# Designing a minibinder for a Streptomyces DUF1877 protein

The target is a DUF1877 family protein from Streptomyces.

Target sequence: MSYHMHLRAVPAEEVPQDFEGLTTFMGTAWDALAEERAAGIATAVEKDFGLIDDFYATAAGGPDTAGGAYGLIVFGGEVVRHPEEERPPFAVLSPEGTTDAAAFLDGIAFDAFWDGAGTTFRAPFARWEEADVKKIFELHHRDLRAFYRGAADRRHAVVKAFRY

Starting binder, 72 residues: MTERQEAVLEEGKRFAKLVIENPGFTMDEMYRRIFERAEEMGLSEEFAQEVFEEAVRLLGRWVVRRVLGLPN

Predicted complex (target, then binder):
Amino acid sequence: MSYHMHLRAVPAEEVPQDFEGLTTFMGTAWDALAEERAAGIATAVEKDFGLIDDFYATAAGGPDTAGGAYGLIVFGGEVVRHPEEERPPFAVLSPEGTTDAAAFLDGIAFDAFWDGAGTTFRAPFARWEEADVKKIFELHHRDLRAFYRGAADRRHAVVKAFRY
Amino acid sequence: MTERQEAVLEEGKRFAKLVIENPGFTMDEMYRRIFERAEEMGLSEEFAQEVFEEAVRLLGRWVVRRVLGLPN
């Protein structure tokens, strides 16, 4: 049992308009994740998506300074609420938001951002070798950058699901 | 609710926070830890299941708050 964030690129006109439609769409897409990841139209992040958001916020100079660009990657988008208010919603990032997210990710010099993240961000990982932790975040960053670049090039929206 | 029950419930909530904050701490580990703690305190498996379900609801609430831009 694990908690995942699932991202799927889709033409904006094909995004289902309600929660039930998004549930079906993203469930079908999840069943095809391996194929869609290889095609560059989907990706997923197991449980660490909150830490990835914190990384981008810290590297951008703090949660209040980026004007929202770092916030588009993980949690940003128009919210489609679950009928049970305390269960995870969908977030739908517009093609314009997707372009902005891709530009933010393309603008990151990863080594400089990692060095700038500081000891506060790294404190929960203190028992790990820094090079190993850095590699984990570098791989997440590369995956997200590649996904968003492809989605932006296609002028797609991005549907985000939080599954467990 | 007894003091033992409250202690296990609060520890279950702490485990949910660990799932969020620690890459090495999974939902399977949360499940295992909650059931282990309940057993140590002489509490039923039914109570342990309730604690686990509450911890899962906290994870869901956390995602909701992050997506809406609300404080946790």

The site on the target includes the N-terminal M1, S2 and Y3, a stretch from K47 to D54, and the region from F75 to P89. All structures here are computed, and so is every verdict on whether binding rises, falls or holds; nothing is measured.

Each mutant is made from the baseline, the best binder so far, and compared with it.

## V19->R

Problem: Binder V19, in helix 1, hydrogen-bonds through its backbone to target K47. Is V19->R going to weaken binding?

Solution: Yes, predicted binding is far worse, so the baseline stays. No reliable pose emerges. A long, positive arginine may be unwelcome beside K47.

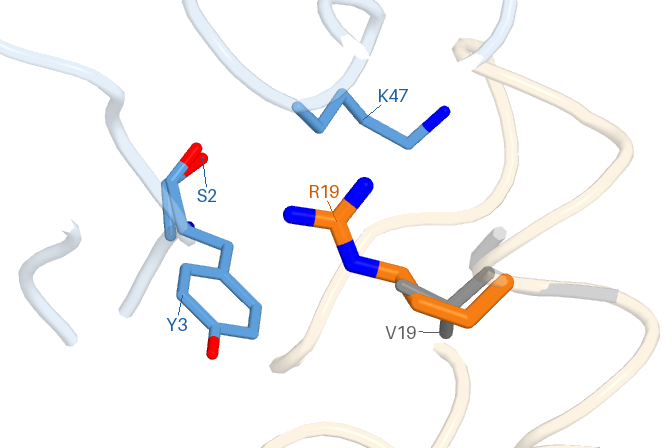
V19->R overlaid on the baseline pose near target S2, Y3 and K47, with the old side chain gray, the new one orange and target residues blue. Here and below, any dashes link polar atoms that lie close in one sampled model; some don't hold up in repeat predictions, and the text doesn't count them.

## A7->K

Problem: Binder A7, in helix 1, has no steady target contact. Evaluate how A7->K affects the binder.

Solution: It probably outperforms the baseline, and is carried forward. K7 makes no steady contact either. Elsewhere, binder V19 gains packing on target K47 and binder P23 on I136 and F137, while packing on target Y164 is lost. Any benefit seems indirect.

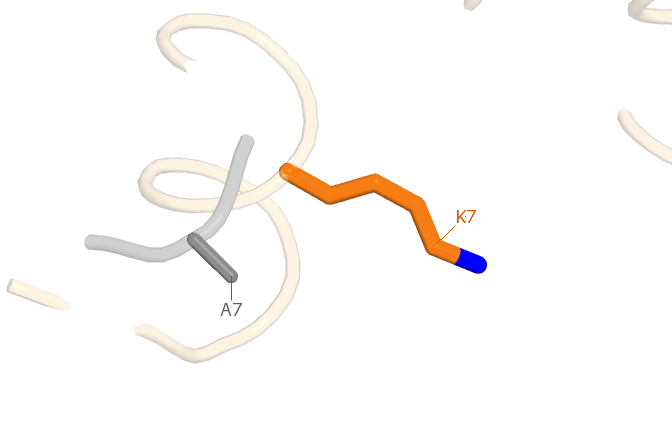
A7->K, with no target residue close enough to draw.

## L70->R

Problem: Binder L70, in the tail after helix 3, has no lasting hold on the target. Would binding be better or worse after L70->R?

Solution: Worse, by prediction, so L70 stays. R70 forms a salt bridge with target D53 and packs on G71 and F75, but the packing just gained by binder V19 and P23 disappears. Those losses may outweigh the local gain.

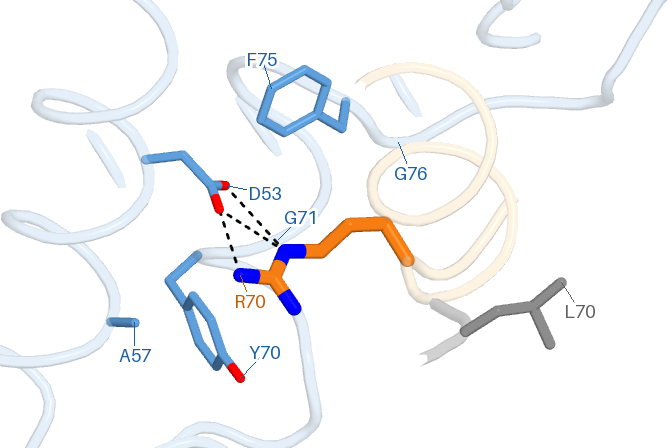
L70->R near target D53, G71 and F75, with the old binder overlaid on the new pose.

## L59->A

Problem: Binder L59, in helix 3, packs on target Y3 and makes a backbone hydrogen bond to it. Explain whether L59->A gains or loses affinity.

Solution: It loses predicted affinity and is dropped. A59 still touches Y3, but the pose shifts, and binder V19 and N22 release target K47. Alanine is probably too small to hold the helix in place.

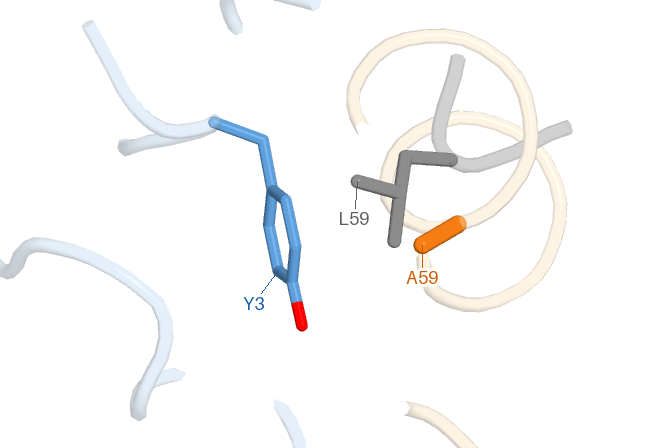
L59->A beside target Y3.

## P23->L and G24->L

Problem: In the loop after helix 1, binder P23 packs on target L51, V133, I136 and F137, and binder G24 hydrogen-bonds through its backbone to D48. Will P23->L with G24->L bind worse?

Solution: Yes, the prediction is far worse, with no dependable pose, and both are discarded. Proline's rigidity and glycine's freedom may shape this turn, though neither mutation can be blamed alone.

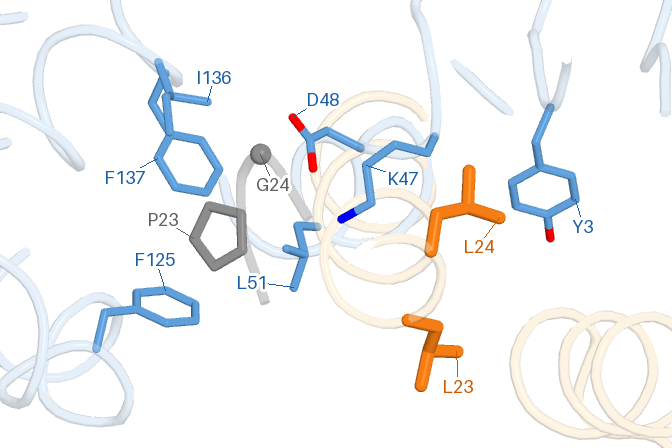
P23->L and G24->L overlaid on the baseline pose near target D48, L51, I136 and F137.

## F25->W

Problem: Binder F25, in the same loop, only grazes target K47. How does F25->W compare with the baseline?

Solution: It probably underperforms by a wide margin and is not kept. The complex cannot be modelled with confidence. The larger indole may crowd the loop or disturb the binder's own packing.

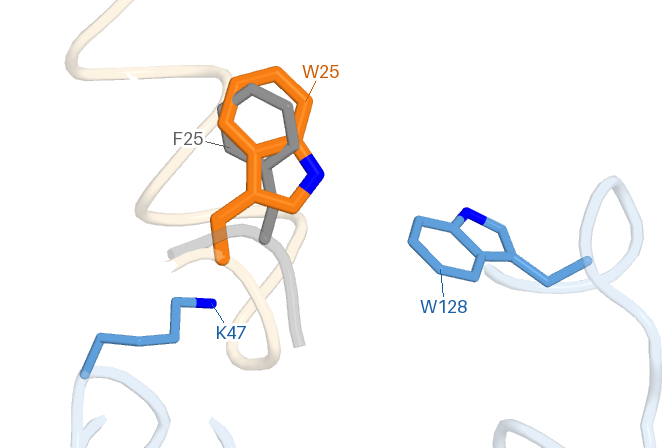
F25->W overlaid on the baseline pose near target K47 and W128.

## L68->D

Problem: Binder L68, at the end of helix 3, packs on target R81. Would L68->D bind better or worse?

Solution: Worse, the prediction suggests, so L68 remains. D68 makes a salt bridge with R81, while binder V19 and P23 lose packing. An exposed charge pair may be a poor substitute for nonpolar contact.

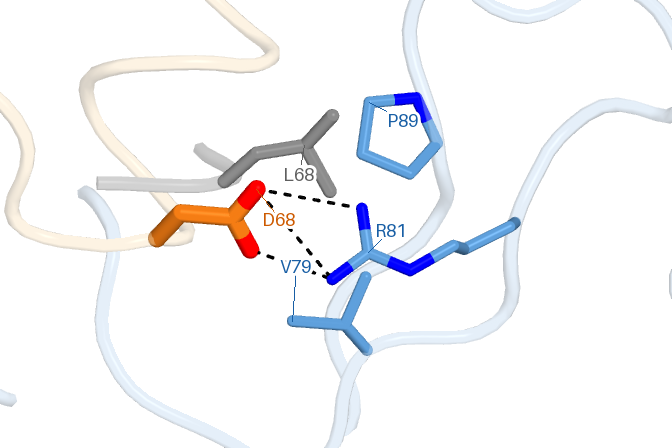
L68->D near target V79, R81 and P89.

## L59->R

Problem: Binder L59 rests against target Y3. Does L59->R gain or lose affinity?

Solution: It is predicted to lose a great deal, and the baseline stands. No credible pose is found. Arginine would probably bury a positive charge among aromatic rings, close to target K47.

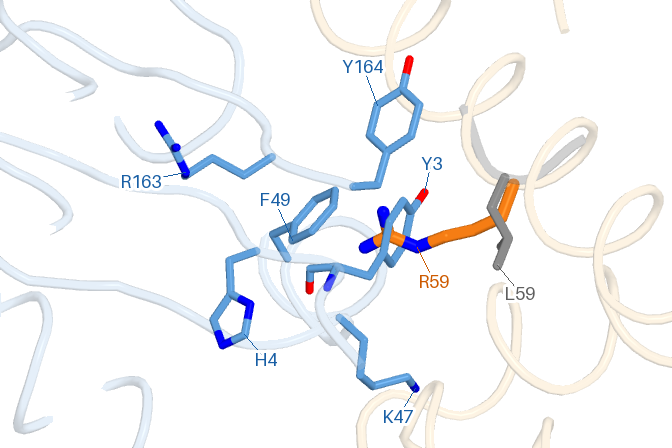
L59->R overlaid on the baseline pose near target Y3, K47, F49 and Y164.

## L59->F

Problem: Binder L59 has target Y3 as its only steady partner. Is L59->F going to bind worse?

Solution: No, it is predicted to bind better and becomes the baseline. F59 packs on target Y3, K47 and F49, and the backbone of binder F25 now hydrogen-bonds to K47, although binder P23 leaves I136 and F137. A larger uncharged ring plausibly fills space that leucine and alanine leave open.

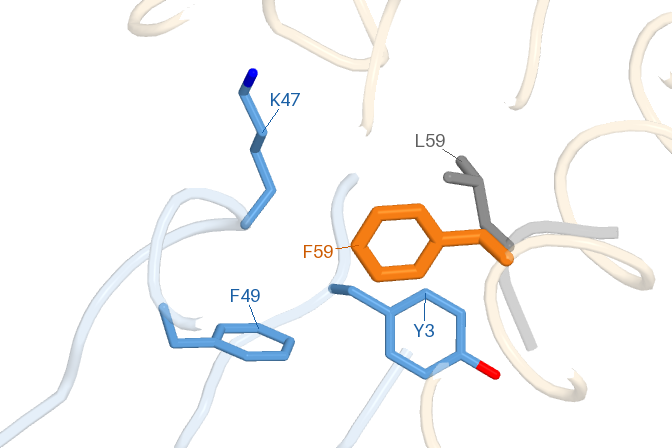
L59->F among target Y3, K47 and F49.

## P23->W and R57->K

Problem: Binder P23 now packs on target L51 and F125, and binder R57, in helix 3, forms a salt bridge with E86. Evaluate P23->W with R57->K.

Solution: The mutant probably falls far short of the baseline and is set aside. W23 packs on target F125, W128 and I136, but binder G24 loses its bond to D48, and K57 has no steady contact. A distorted loop, the loss of that salt bridge, or both could be responsible.

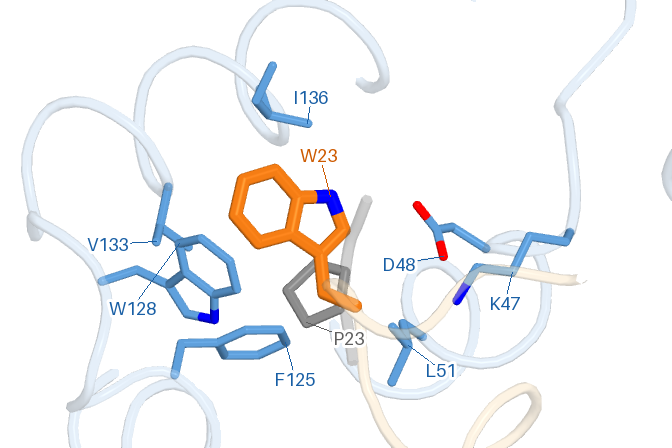
P23->W near target D48, L51, F125, W128 and I136.

## L70->R with F59 in place

Problem: Binder L70 still lacks a steady partner. On this baseline, would L70->R bind better or worse?

Solution: Neither; predicted binding is similar, and the baseline is unchanged. R70 again pairs with target D53 and packs on G71 and F75, but this time binder V19 and P23 give up nothing. The effect of this mutation appears to depend on the rest of the binder.

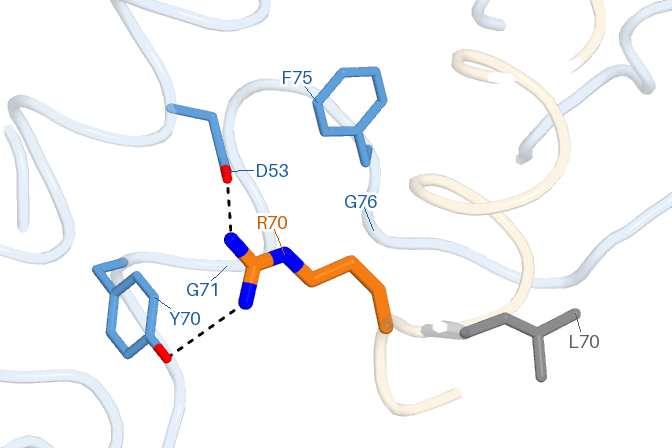
L70->R near target D53, G71 and F75, with the old binder overlaid on the new pose.

## M27->F and L70->R

Problem: Binder M27, in helix 2, packs on target S2, Y3 and Y164, while binder L70 remains unengaged. Explain whether M27->F with L70->R gains or loses affinity.

Solution: It gains predicted affinity, and both mutations are carried forward. F27 keeps methionine's partners and adds target K47. R70 pairs with target D53 and packs on G71, F75 and G76. Since L70->R alone makes little difference on this baseline, the gain likely comes from the new ring or from the combination.

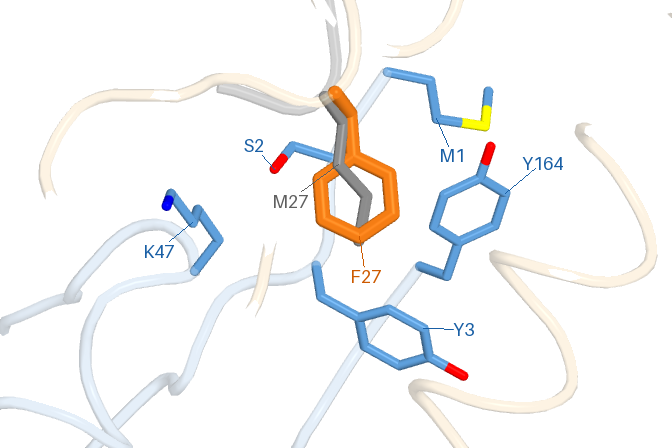
M27->F near target S2, Y3, K47 and Y164.

## F59->Y and R70->L

Problem: Binder F59 packs on target Y3, K47 and F49, and binder R70 contacts D53, G71, F75 and G76. Will F59->Y with R70->L weaken binding?

Solution: Yes, severely by prediction, and neither is kept. No trustworthy pose results. Earlier baselines tolerate L70, which casts suspicion on burying tyrosine's hydroxyl, but the mutations are not separated here.

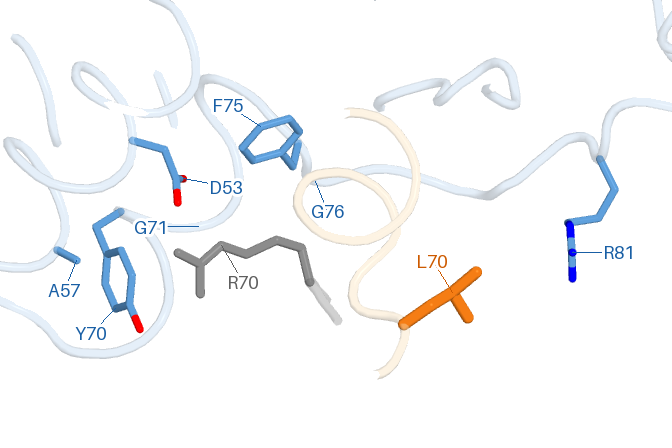
R70->L overlaid on the baseline pose near target D53, G71, F75 and G76.

## F27->Y

Problem: Binder F27 lies against target S2, Y3, K47 and Y164. Evaluate the effect of F27->Y.

Solution: It probably underperforms the baseline by far, so F27 stays. Y27 loses target Y3, and binder R61 loses its salt bridge with E86. The hydroxyl may not fit without displacing the ring.

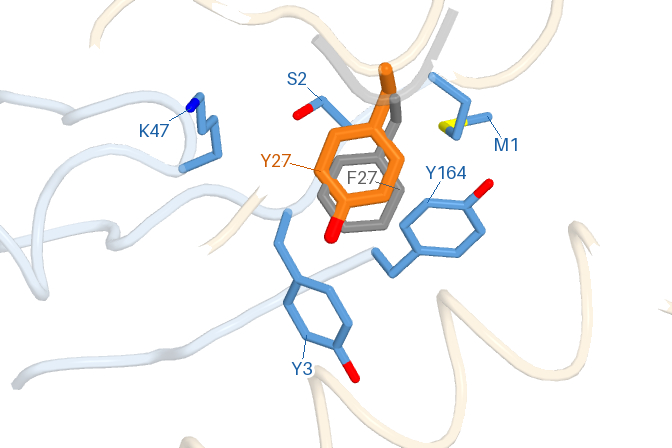
F27->Y near target S2, Y3, K47 and Y164.

## R66->K

Problem: Binder R66, in helix 3, forms salt bridges with target D53 and D54 and packs on F75. Would R66->K bind better or worse?

Solution: Neither, it should be similar in predicted strength, and R66 is retained. K66 keeps D53 and F75 but lets go of D54. A long, positive side chain reaching D53 seems sufficient.

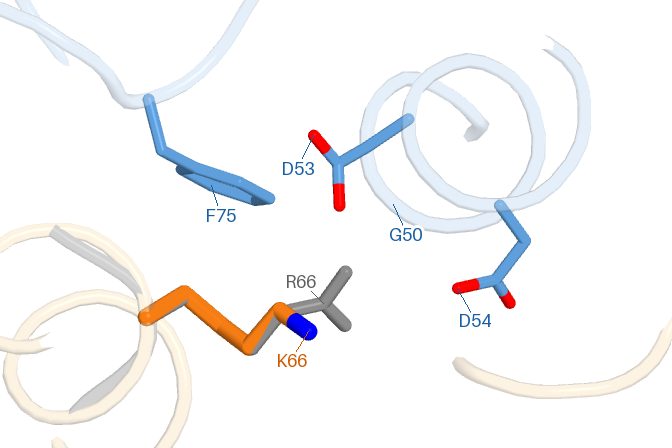
R66->K near target D53, D54 and F75.

## F27->I

Problem: Binder F27 spans target S2, Y3, K47 and Y164. Does F27->I gain or lose affinity?

Solution: It loses computed affinity and is not adopted. I27 keeps the other partners but, like methionine, misses K47. The flat ring probably covers this surface more fully than a short, branched side chain.

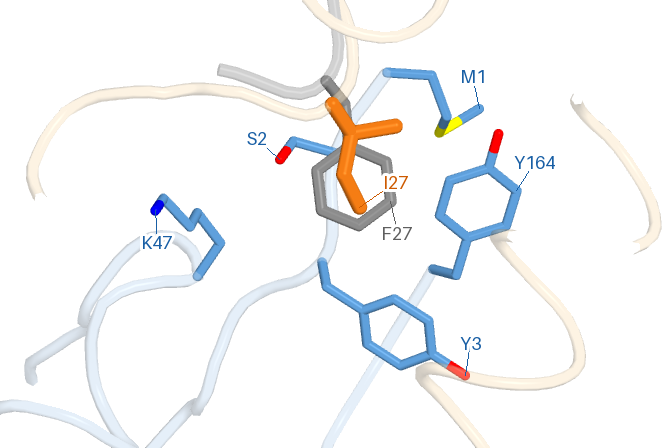
F27->I near target S2, Y3, K47 and Y164.

## F25->L

Problem: Binder F25 hydrogen-bonds through its backbone to target K47. Is F25->L going to bind worse?

Solution: No, it is predicted to bind about equally, and F25 stays. L25 makes the same bond, which needs no particular side chain. Given the earlier tryptophan result, this position seems to accept a smaller hydrophobic residue more readily than a larger one.

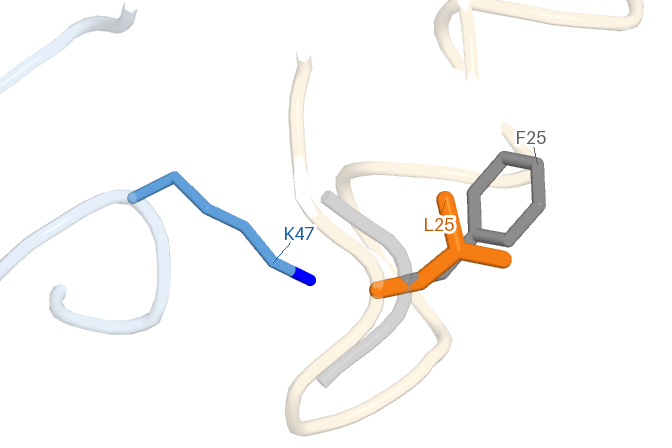
F25->L beside target K47.

## P23->S and L68->K

Problem: Binder P23 packs on target L51 and F125, and binder L68 on V79 and R81. Evaluate P23->S with L68->K.

Solution: The mutant probably underperforms, so the baseline holds. S23 keeps target F125 and hydrogen-bonds to D48 and the backbone of P124, but binder V19 and N22 release K47. K68 puts a positive charge near target R81. Loop rearrangement and repulsion could each contribute.

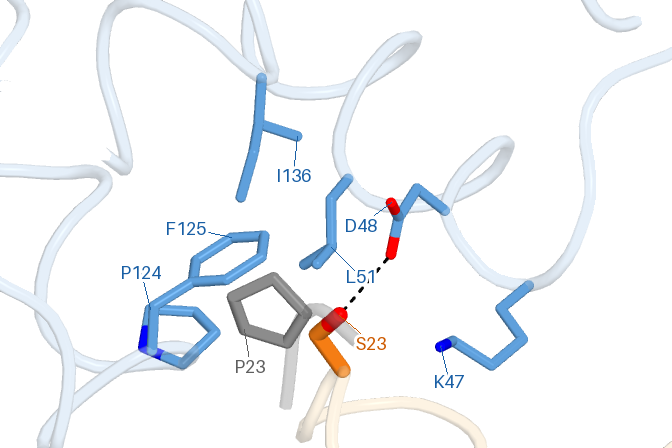
P23->S near target K47, D48, L51, P124 and F125.

## What this target wants

The best design carries A7->K, M27->F, L59->F and L70->R. It is predicted to bind far better than the starting binder, with a confidently modelled interface.

Final sequence: MTERQEKVLEEGKRFAKLVIENPGFTFDEMYRRIFERAEEMGLSEEFAQEVFEEAVRLFGRWVVRRVLGRPN

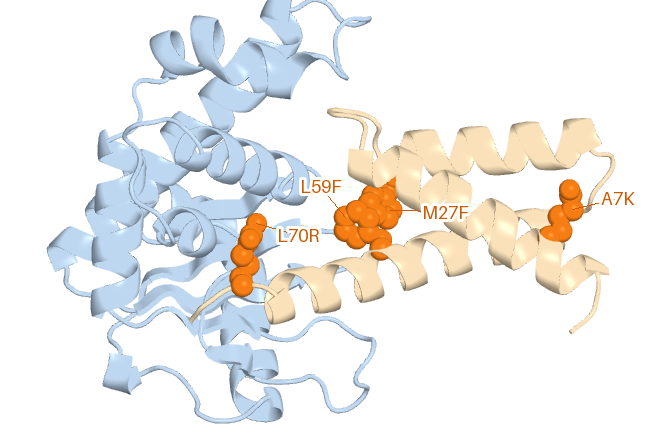
The final complex, with the target pale blue, the binder pale orange and side chains that differ from the start as orange spheres.

The predictions favor phenylalanine at binder positions 27 and 59, both packing on target Y3 and K47. Binder V63, V67 and L68 extend the nonpolar contact across target F49, F75, V79 and F162. They also favor the existing turn at binder P23 and G24, where the backbone of V19, N22 and F25 holds target K47 and that of G24 holds D48. Position 25 accepts phenylalanine or leucine.

Positive binder side chains meet the target's acidic residues: R57 and R61 at E86, and arginine or lysine at 66 by D53. R70 also reaches D53 but brings no predicted gain alone, and K7 appears to help from outside the interface.

The predictions argue against arginine at 19 or 59, smaller side chains at 27 or 59, tyrosine at 27 and possibly 59, and tryptophan at 25. Every mutant that replaces P23 or puts a charge at 68 also fares worse, though most of these carry a second mutation.